User: What surface does this minibinder cover on its target, a Knr4/Smi1-like domain-containing protein?

Target sequence: MNNLNINNIQKHYSIVFPHEYLEFQRKTDGQAFDMIENGEVIDWEIRFSALDDQFIANNINLVDDVNPDPSRIIPFAWSVSSGNNYLLDYRKNSESPAVLVMDHEEAMVREDAESESETPEEAQQLLEENVREIADNFNAFIACLKTRPSDPVE

Starting binder, 71 residues: SKEKEELIIRLFEQILRQGRRIVDPEKRAKYRKGVLELIEKYKKKGYDESSPEDIKKEGKELREKYKKKKQ

Predicted starting complex, target first:
Amino acid sequence: MNNLNINNIQKHYSIVFPHEYLEFQRKTDGQAFDMIENGEVIDWEIRFSALDDQFIANNINLVDDVNPDPSRIIPFAWSVSSGNNYLLDYRKNSESPAVLVMDHEEAMVREDAESESETPEEAQQLLEENVREIADNFNAFIACLKTRPSDPVE
Amino acid sequence: SKEKEELIIRLFEQILRQGRRIVDPEKRAKYRKGVLELIEKYKKKGYDESSPEDIKKEGKELREKYKKKKQ
Repeated sequence: MNNLNINNIQKHYSIVFPHEYLEFQRKTDGQAFDMIENGEVIDWEIRFSALDDQFIANNINLVDDVNPDPSRIIPFAWSVSSGNNYLLDYRKNSESPAVLVMDHEEAMVREDAESESETPEEAQQLLEENVREIADNFNAFIACLKTRPSDPVE
Repeated sequence: SKEKEELIIRLFEQILRQGRRIVDPEKRAKYRKGVLELIEKYKKKGYDESSPEDIKKEGKELREKYKKKKQ
């Protein structure tokens, strides 16, 4: 994890990452997680996006086409198993972003939302349906995670 | 690089999953076959030399081909 890369990402999006997010990334580098709700695993093999020089480009290539507001909603993790994206939403509180989940099976790409809509407002409503708030802040999100053991590649 | 390979693999997985929105089972199967052919094409070319933009464009063309219903 490189402070220059973190600063560049924060400058690109005009955000400040939560301190707890940066500390969690440092402590858990490379680990995968399962999400637990009511004692049951509801999502598997969640990996955090590396805070490197590919972070922005990866978001552009993989998530921005389905993201209702790429300038304020910043993808930061994803499930290898489900393809779900996890995102920091700075729209309501720039000091303490909420955490959203994007269900990849239901996510509509922007071009399709626009072609199915008569107005920009309808297209935006379709894109907003791609995401759902799952935590008020990052600490609440990681409270739902359980570390997976590191598996060797055979 | 390993990072580039992971990006391309992840991109193809997303493109493949987008086929779940195709309602017609026959068209959905053809979409899946088309995506698998794209995966083999880009594997032969080499993922390190592959453009994510080109892959997304080809995926979009497949999606449009099999998602369109009669006007």

Model: It covers a largely polar, acidic surface with a hydrophobic patch. The binder's helix 1 lies across target L62 and W78, then passes the loop around S81 and the stretch from H104 to M108. Its helix 3 reaches target N61, D65 and D112. All structures and binding effects here are computed predictions, not measurements.

User: The first round tries K56R in helix 3. Binder K56 rests against target N61, hydrogen-bonds to its backbone and forms a salt bridge with D65. What happens?

Model: Predicted binding is essentially unchanged, so the starting design remains the reference, the best design so far and the basis for each edit. R56 keeps the packing and salt bridge but loses the hydrogen bond. Binder P52 leaves target N61, while binder K67 meets target D112. Either positive side chain seems to suit D65.

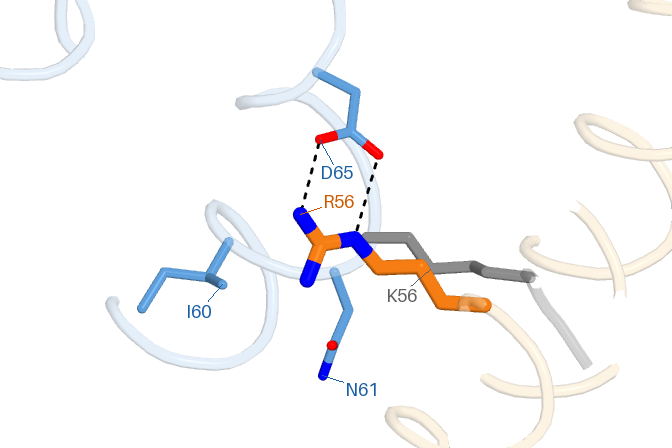
K56R beside target I60, N61 and D65, with the old side chain gray, the new one orange and target residues blue. In every panel, a dashed line is a polar contact in that particular model; the text counts only contacts that most of the models share.

User: What about R10K with R63K? Binder R10 lies against target L62 and W78 and hydrogen-bonds to N85, while binder R63 pairs with target D112.

Model: The predicted loss is large, and the binder can no longer be placed reliably. Both edits preserve charge, so arginine's reach or shape probably matters at one position or both.

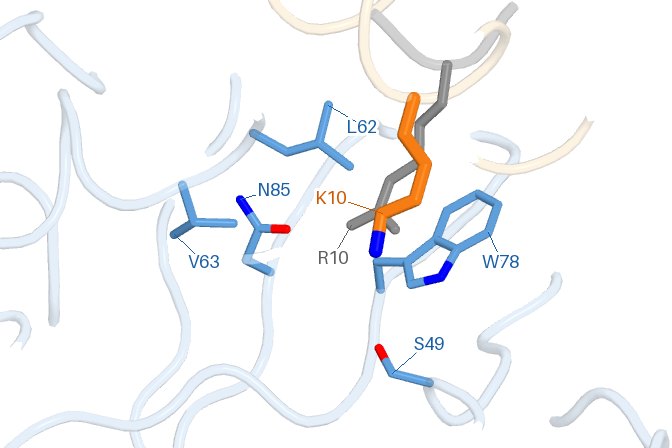
R10K with target S49, L62, V63, W78 and N85.

User: Next come R20F and K60V. Binder R20 packs and forms a salt bridge with target E105, and binder K60 only grazes target E111.

Model: Together they leave predicted binding about the same, and neither is kept. F20 lies against E105 without the salt bridge, and V60 settles against E111. That charge pair may be dispensable, or the new packing may offset its loss.

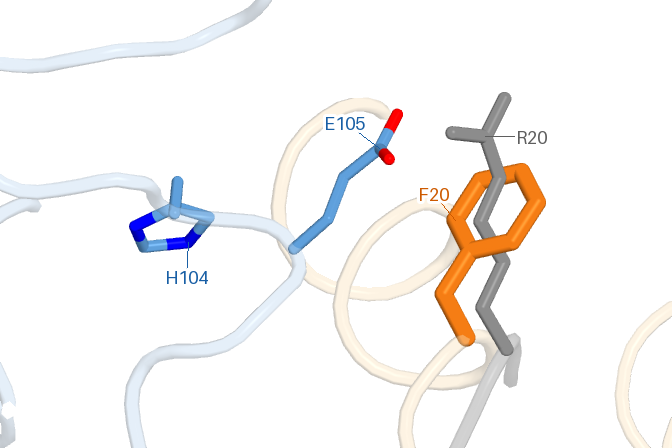
R20F near target H104 and E105.

User: How does R20H with K56E fare? The old residues form salt bridges with target E105 and D65, respectively, and K56 also holds target N61.

Model: Predicted binding is sharply reduced, with no dependable arrangement of the complex. A glutamate facing D65 would plausibly be repelled where lysine and arginine are attracted, though the histidine may share the blame.

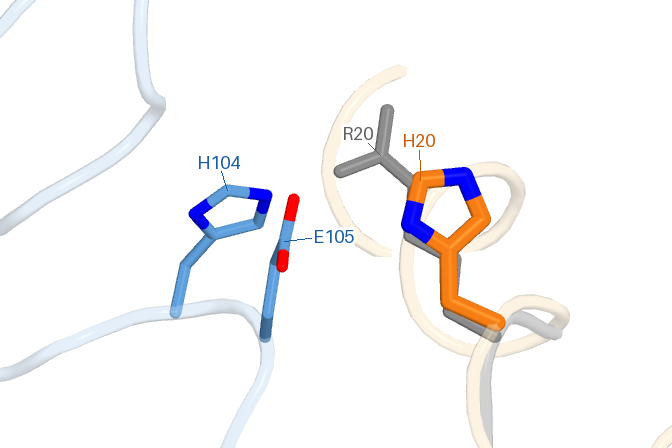
R20H near target H104 and E105, with the variant laid onto the reference pose.

User: And R63F, which replaces the arginine paired with target D112?

Model: This brings a predicted gain and becomes the reference. F63 has no lasting contact with the target, but helix 1 adjusts. Binder E3 meets target Q54, and binder Q14 hydrogen-bonds to target H104. Binder R17 stops packing against H104 and gains a bond to the backbone of target V80. The benefit seems indirect, perhaps from a shift in how the helices sit.

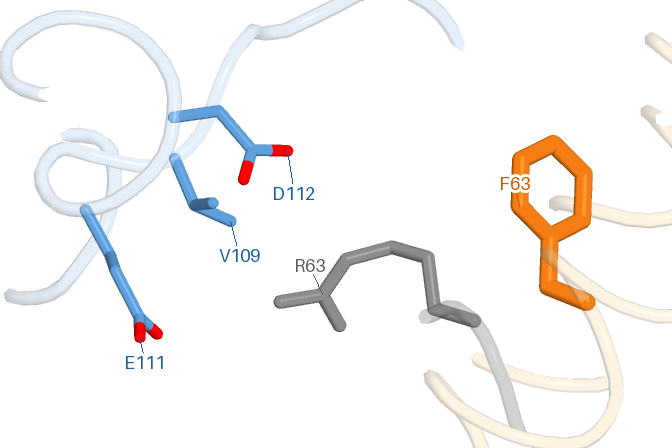
R63F with target V109, E111 and D112.

User: In this reference, binder R20 simply leans on target E105. What does R20K do?

Model: Predicted binding is reduced, even though K20 packs and forms salt bridges with target E105 and E106, and binder K60 pairs with target E111. The binder loses E3's contact with Q54, Q14's bond to H104 and R21's packing against E105. Those losses may outweigh the added charge pairs.

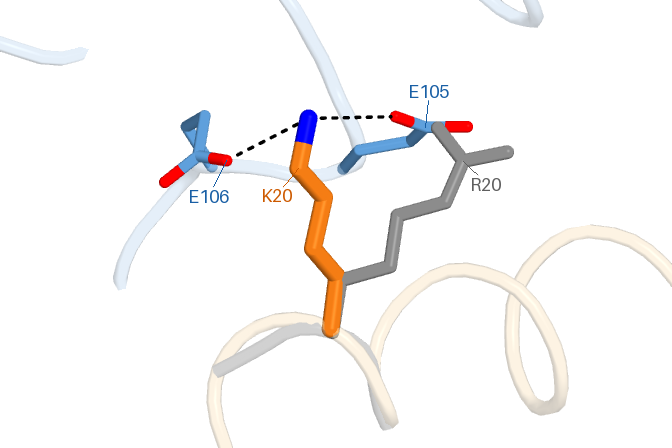
R20K near target E105 and E106, with the old binder laid onto the new pose.

User: Consider R17Q with R21P. Binder R17 hydrogen-bonds to the backbone of target V80 and S81 and lies along S82 and G83. Binder R21 touches target E105 and pairs with E106.

Model: A large predicted loss follows, and the binder's placement becomes uncertain. Glutamine may be too short to reach the loop, and proline, lacking a backbone NH, tends to disrupt a helix. Either edit could be responsible.

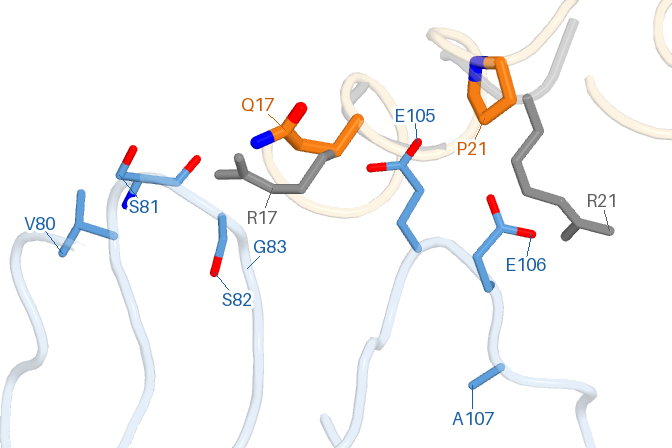
R17Q and R21P laid onto the reference pose, beside target V80 to G83 and E105 to A107.

User: What of L11V with Q14S? Both old residues touch target L62, and binder Q14 also hydrogen-bonds to its backbone and to target H104.

Model: Predicted binding is greatly reduced, and no trustworthy pose emerges. Both replacements are shorter, so they probably leave L62 less covered, and serine may fall short of glutamine's bonding partners. This round cannot separate their effects.

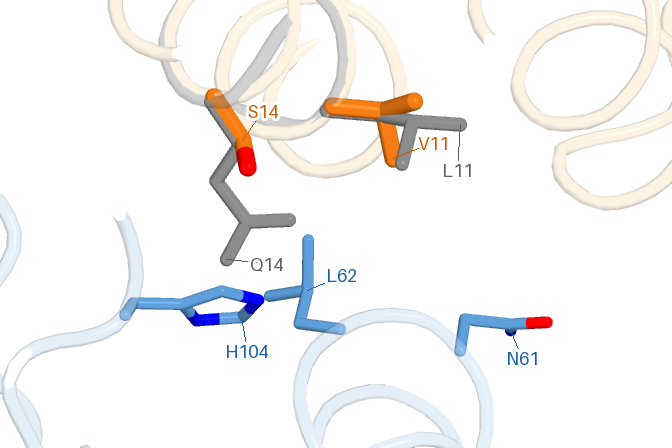
L11V and Q14S laid onto the reference pose, beside target N61, L62 and H104.

User: Binder E3, near the start of helix 1, sits against target Q54. How does E3Q turn out?

Model: Predicted binding is improved, and E3Q joins R63F in the reference. Q3 touches Q54 just as glutamate does, so the contacts alone do not explain the gain. Removing a negative charge near target D52 may ease repulsion.

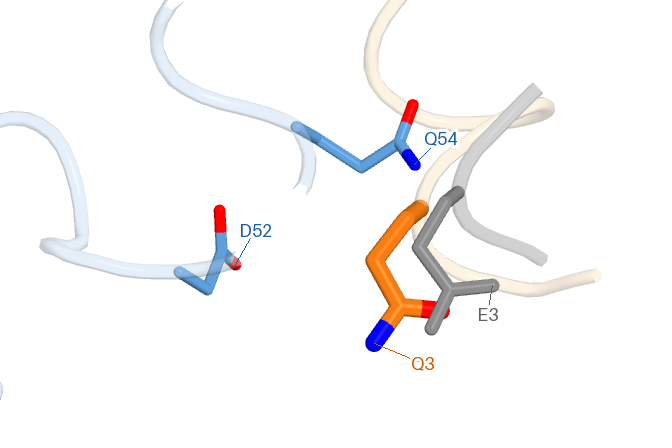
E3Q beside target D52 and Q54.

User: This round combines R20K with E58D. Binder R20 now has both packing and a salt bridge with target E105, while binder E58 has no stable partner on the target.

Model: There is no clear predicted gain or loss, so the reference stands. K20 touches E105 without a salt bridge, and D58 stays out of contact. Since R20K alone gives a loss in the earlier reference, its effect may depend on the surrounding sequence.

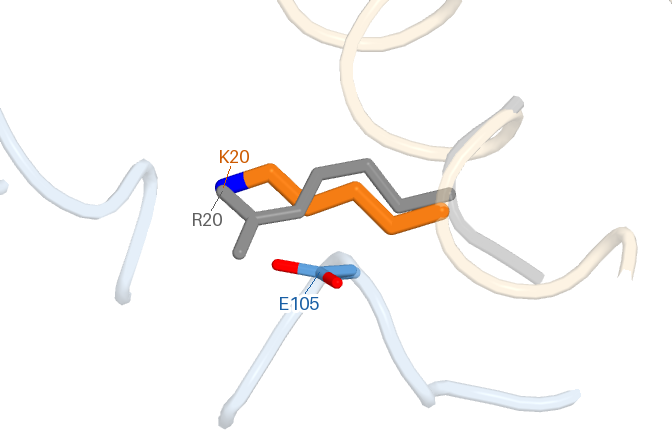
R20K beside target E105.

User: Binder L7 nestles among target N58, N61 and L62. What follows from L7W?

Model: The result is a large predicted loss, with no reliable pose to inspect. Leucine appears to fit closely against this target helix, and tryptophan's bulky, rigid ring may hold the two surfaces apart.

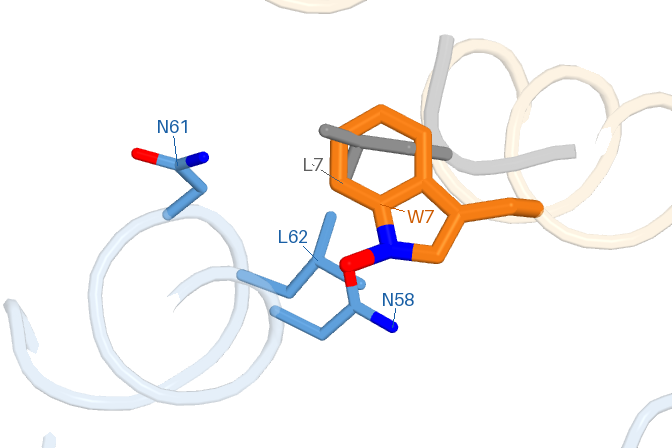
L7W with target N58, N61 and L62.

User: Binder Q18 makes no consistent contact with the target. What does Q18R change?

Model: It strongly reduces predicted binding. R18 forms a salt bridge with target D112, binder R17 meets target E105, and binder K60 pairs with target E111, but binder Q14 loses its bond to target H104. These contacts do not readily explain so large a drop.

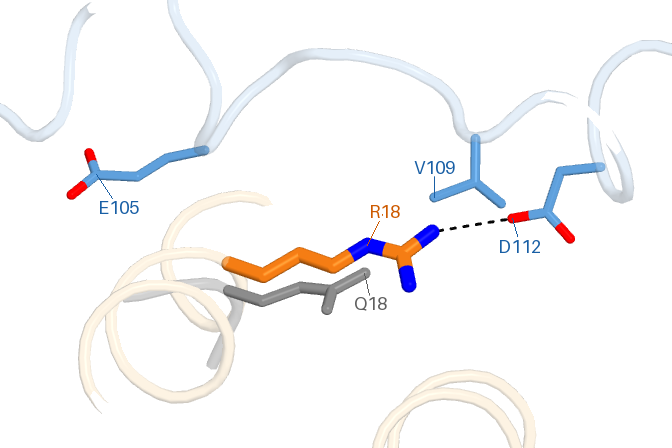
Q18R near target E105, V109 and D112.

User: And R17Y? Here binder R17 hydrogen-bonds to the backbone of target V80 and lies against S82 and G83.

Model: Predicted binding is severely reduced, and the binder finds no convincing position. Arginine's flexible chain ends in hydrogen-bond donors well suited to exposed backbone carbonyls. A stiff tyrosine ring probably cannot engage the loop that way.

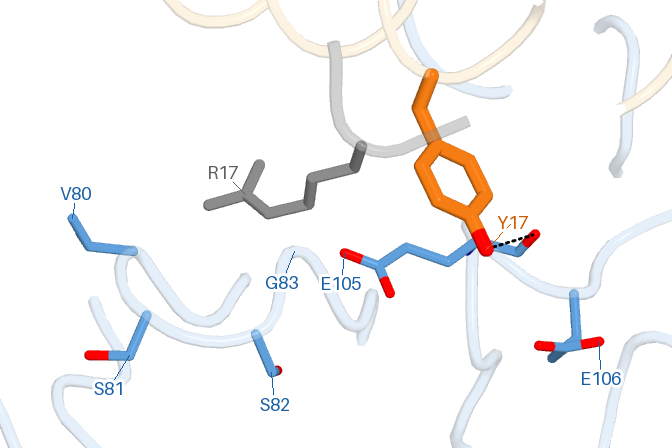
R17Y beside target V80 to G83, E105 and E106.

User: Suppose Q18R comes with F63R, restoring the original arginine. Neither binder Q18 nor F63 steadily touches the target.

Model: The pair gives a predicted loss, though a milder one than Q18R alone. R18 rests on target V109, and R63 pairs with target E111 and D112. Among other shifts, binder Q14 loses its bond to target H104 and binder K60 its salt bridge with D112. The arginines may be displacing useful contacts as they make their own.

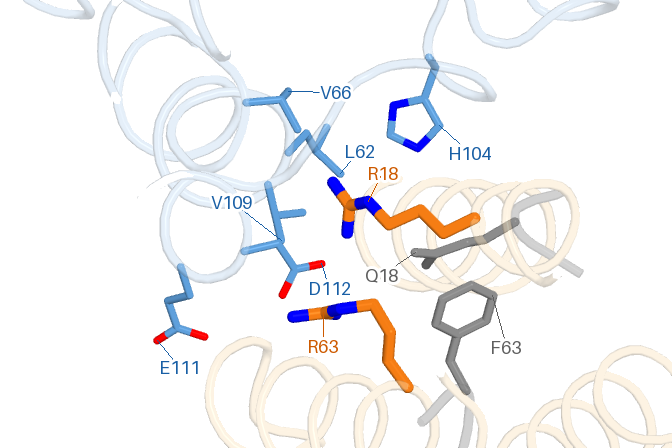
Q18R and F63R with target L62, V66, H104, V109, E111 and D112.

User: What does R10K do by itself? Binder R10 lies across target L62 and W78.

Model: It causes a large predicted loss and leaves the pose unresolved. This edit could therefore account for the earlier result with R63K. Arginine's flat guanidinium group can lie against an aromatic ring, which lysine's small tip may not reproduce at W78.

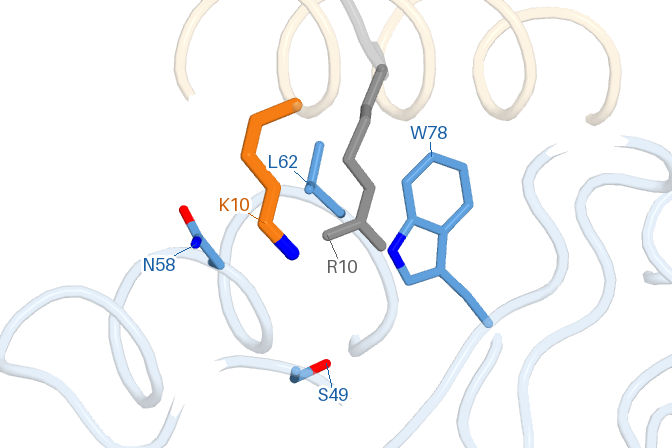
R10K among target S49, N58, L62 and W78.

User: How about R10Q, at the same contact with target L62 and W78?

Model: Predicted binding is again much reduced, without a credible placement. Glutamine has a flat end but is shorter and neutral. Taken with lysine, this suggests the site needs arginine's combination of length, shape and perhaps charge.

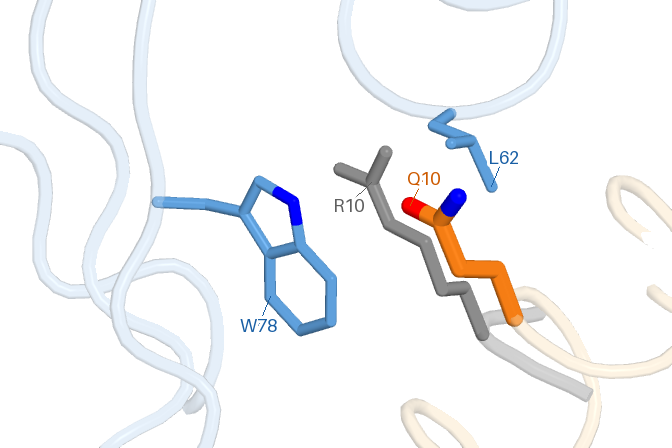
R10Q beside target L62 and W78.

User: Now take L16Y with R20K. Binder L16 has no persistent target contact, and binder R20 packs and forms a salt bridge with target E105.

Model: The pair improves predicted binding, and both edits enter the reference. Y16 stays off the target, while K20 touches E105 and pairs with target E106. Binder R17 also meets E105, and binder Q18 hydrogen-bonds to the backbone of target H104 and A107, although binder Q14 loses its bond to H104. Tyrosine may help seat helix 1, but it is never tried alone, so the gain belongs to the pair.

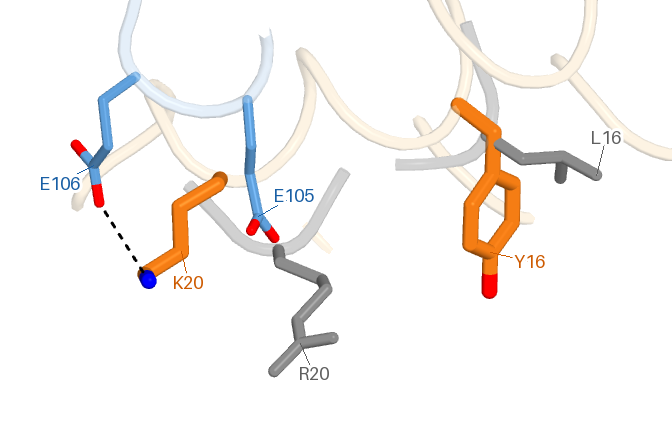
L16Y and R20K with target E105 and E106.

User: What about Q18R with D48A? Binder Q18 now has those backbone bonds and rests on target H104. Binder D48, in a loop, has no regular target contact.

Model: The predicted loss is large, and neither edit is kept. R18 trades the backbone bonds for packing against target V109 and a salt bridge with D112, while A48 remains out of contact. Q18R is the likelier cause, since every variant carrying it fares worse.

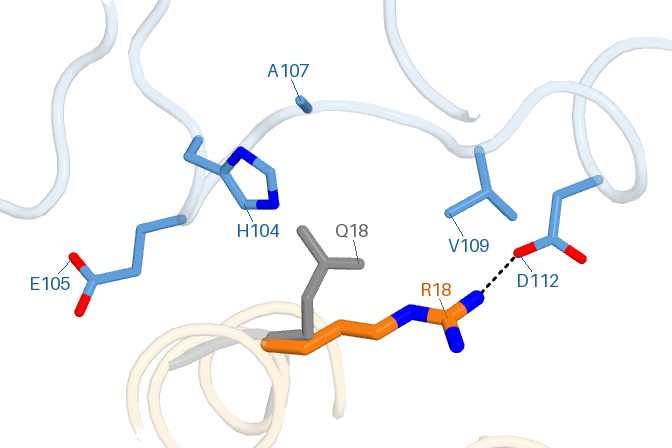
Q18R among target H104, E105, A107, V109 and D112.

User: Which design comes out best overall?

Model: The one carrying E3Q, L16Y, R20K and R63F. Its predicted binding is greatly improved over the start, and its interface is modelled with confidence.

Final binder: SKQKEELIIRLFEQIYRQGKRIVDPEKRAKYRKGVLELIEKYKKKGYDESSPEDIKKEGKELFEKYKKKKQ

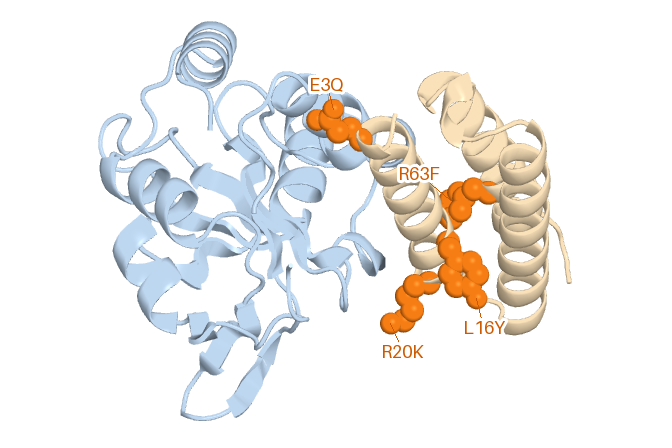
The whole final complex, with the target pale blue, the binder pale orange and side chains that differ from the start as orange spheres.

User: So what does this target want from a binder?

Model: The predictions favor a helix that fits closely around target L62, with leucines at binder positions 7 and 11 and glutamine at 14 bonding to the target backbone. They favor arginine at 10, against target L62 and W78, and at 17, along the backbone of target V80 to S82. Glutamine at 18 suits the backbone of target H104 and A107, while binder R21 covers target E106 to M108.

Around this core, binder lysines 20, 56, 60 and 67 pair with target E106, D65, E111 and D112, respectively. Position 56 also accepts arginine, and the preference at 20 varies with context. Neutral glutamine is favored at 3, where it ends up hydrogen-bonded to target D52, and phenylalanine at 63 seems to help indirectly.

The predictions argue against tryptophan at 7, lysine or glutamine at 10, tyrosine at 17 and arginine at 18. Shorter side chains at 11 and 14, proline at 21 and an acid at 56 are also suspect, though each appears only in a paired edit. Even on this acidic surface, extra salt bridges often accompany a predicted loss, so the predictions favor preserving close packing and backbone hydrogen bonds over adding charge.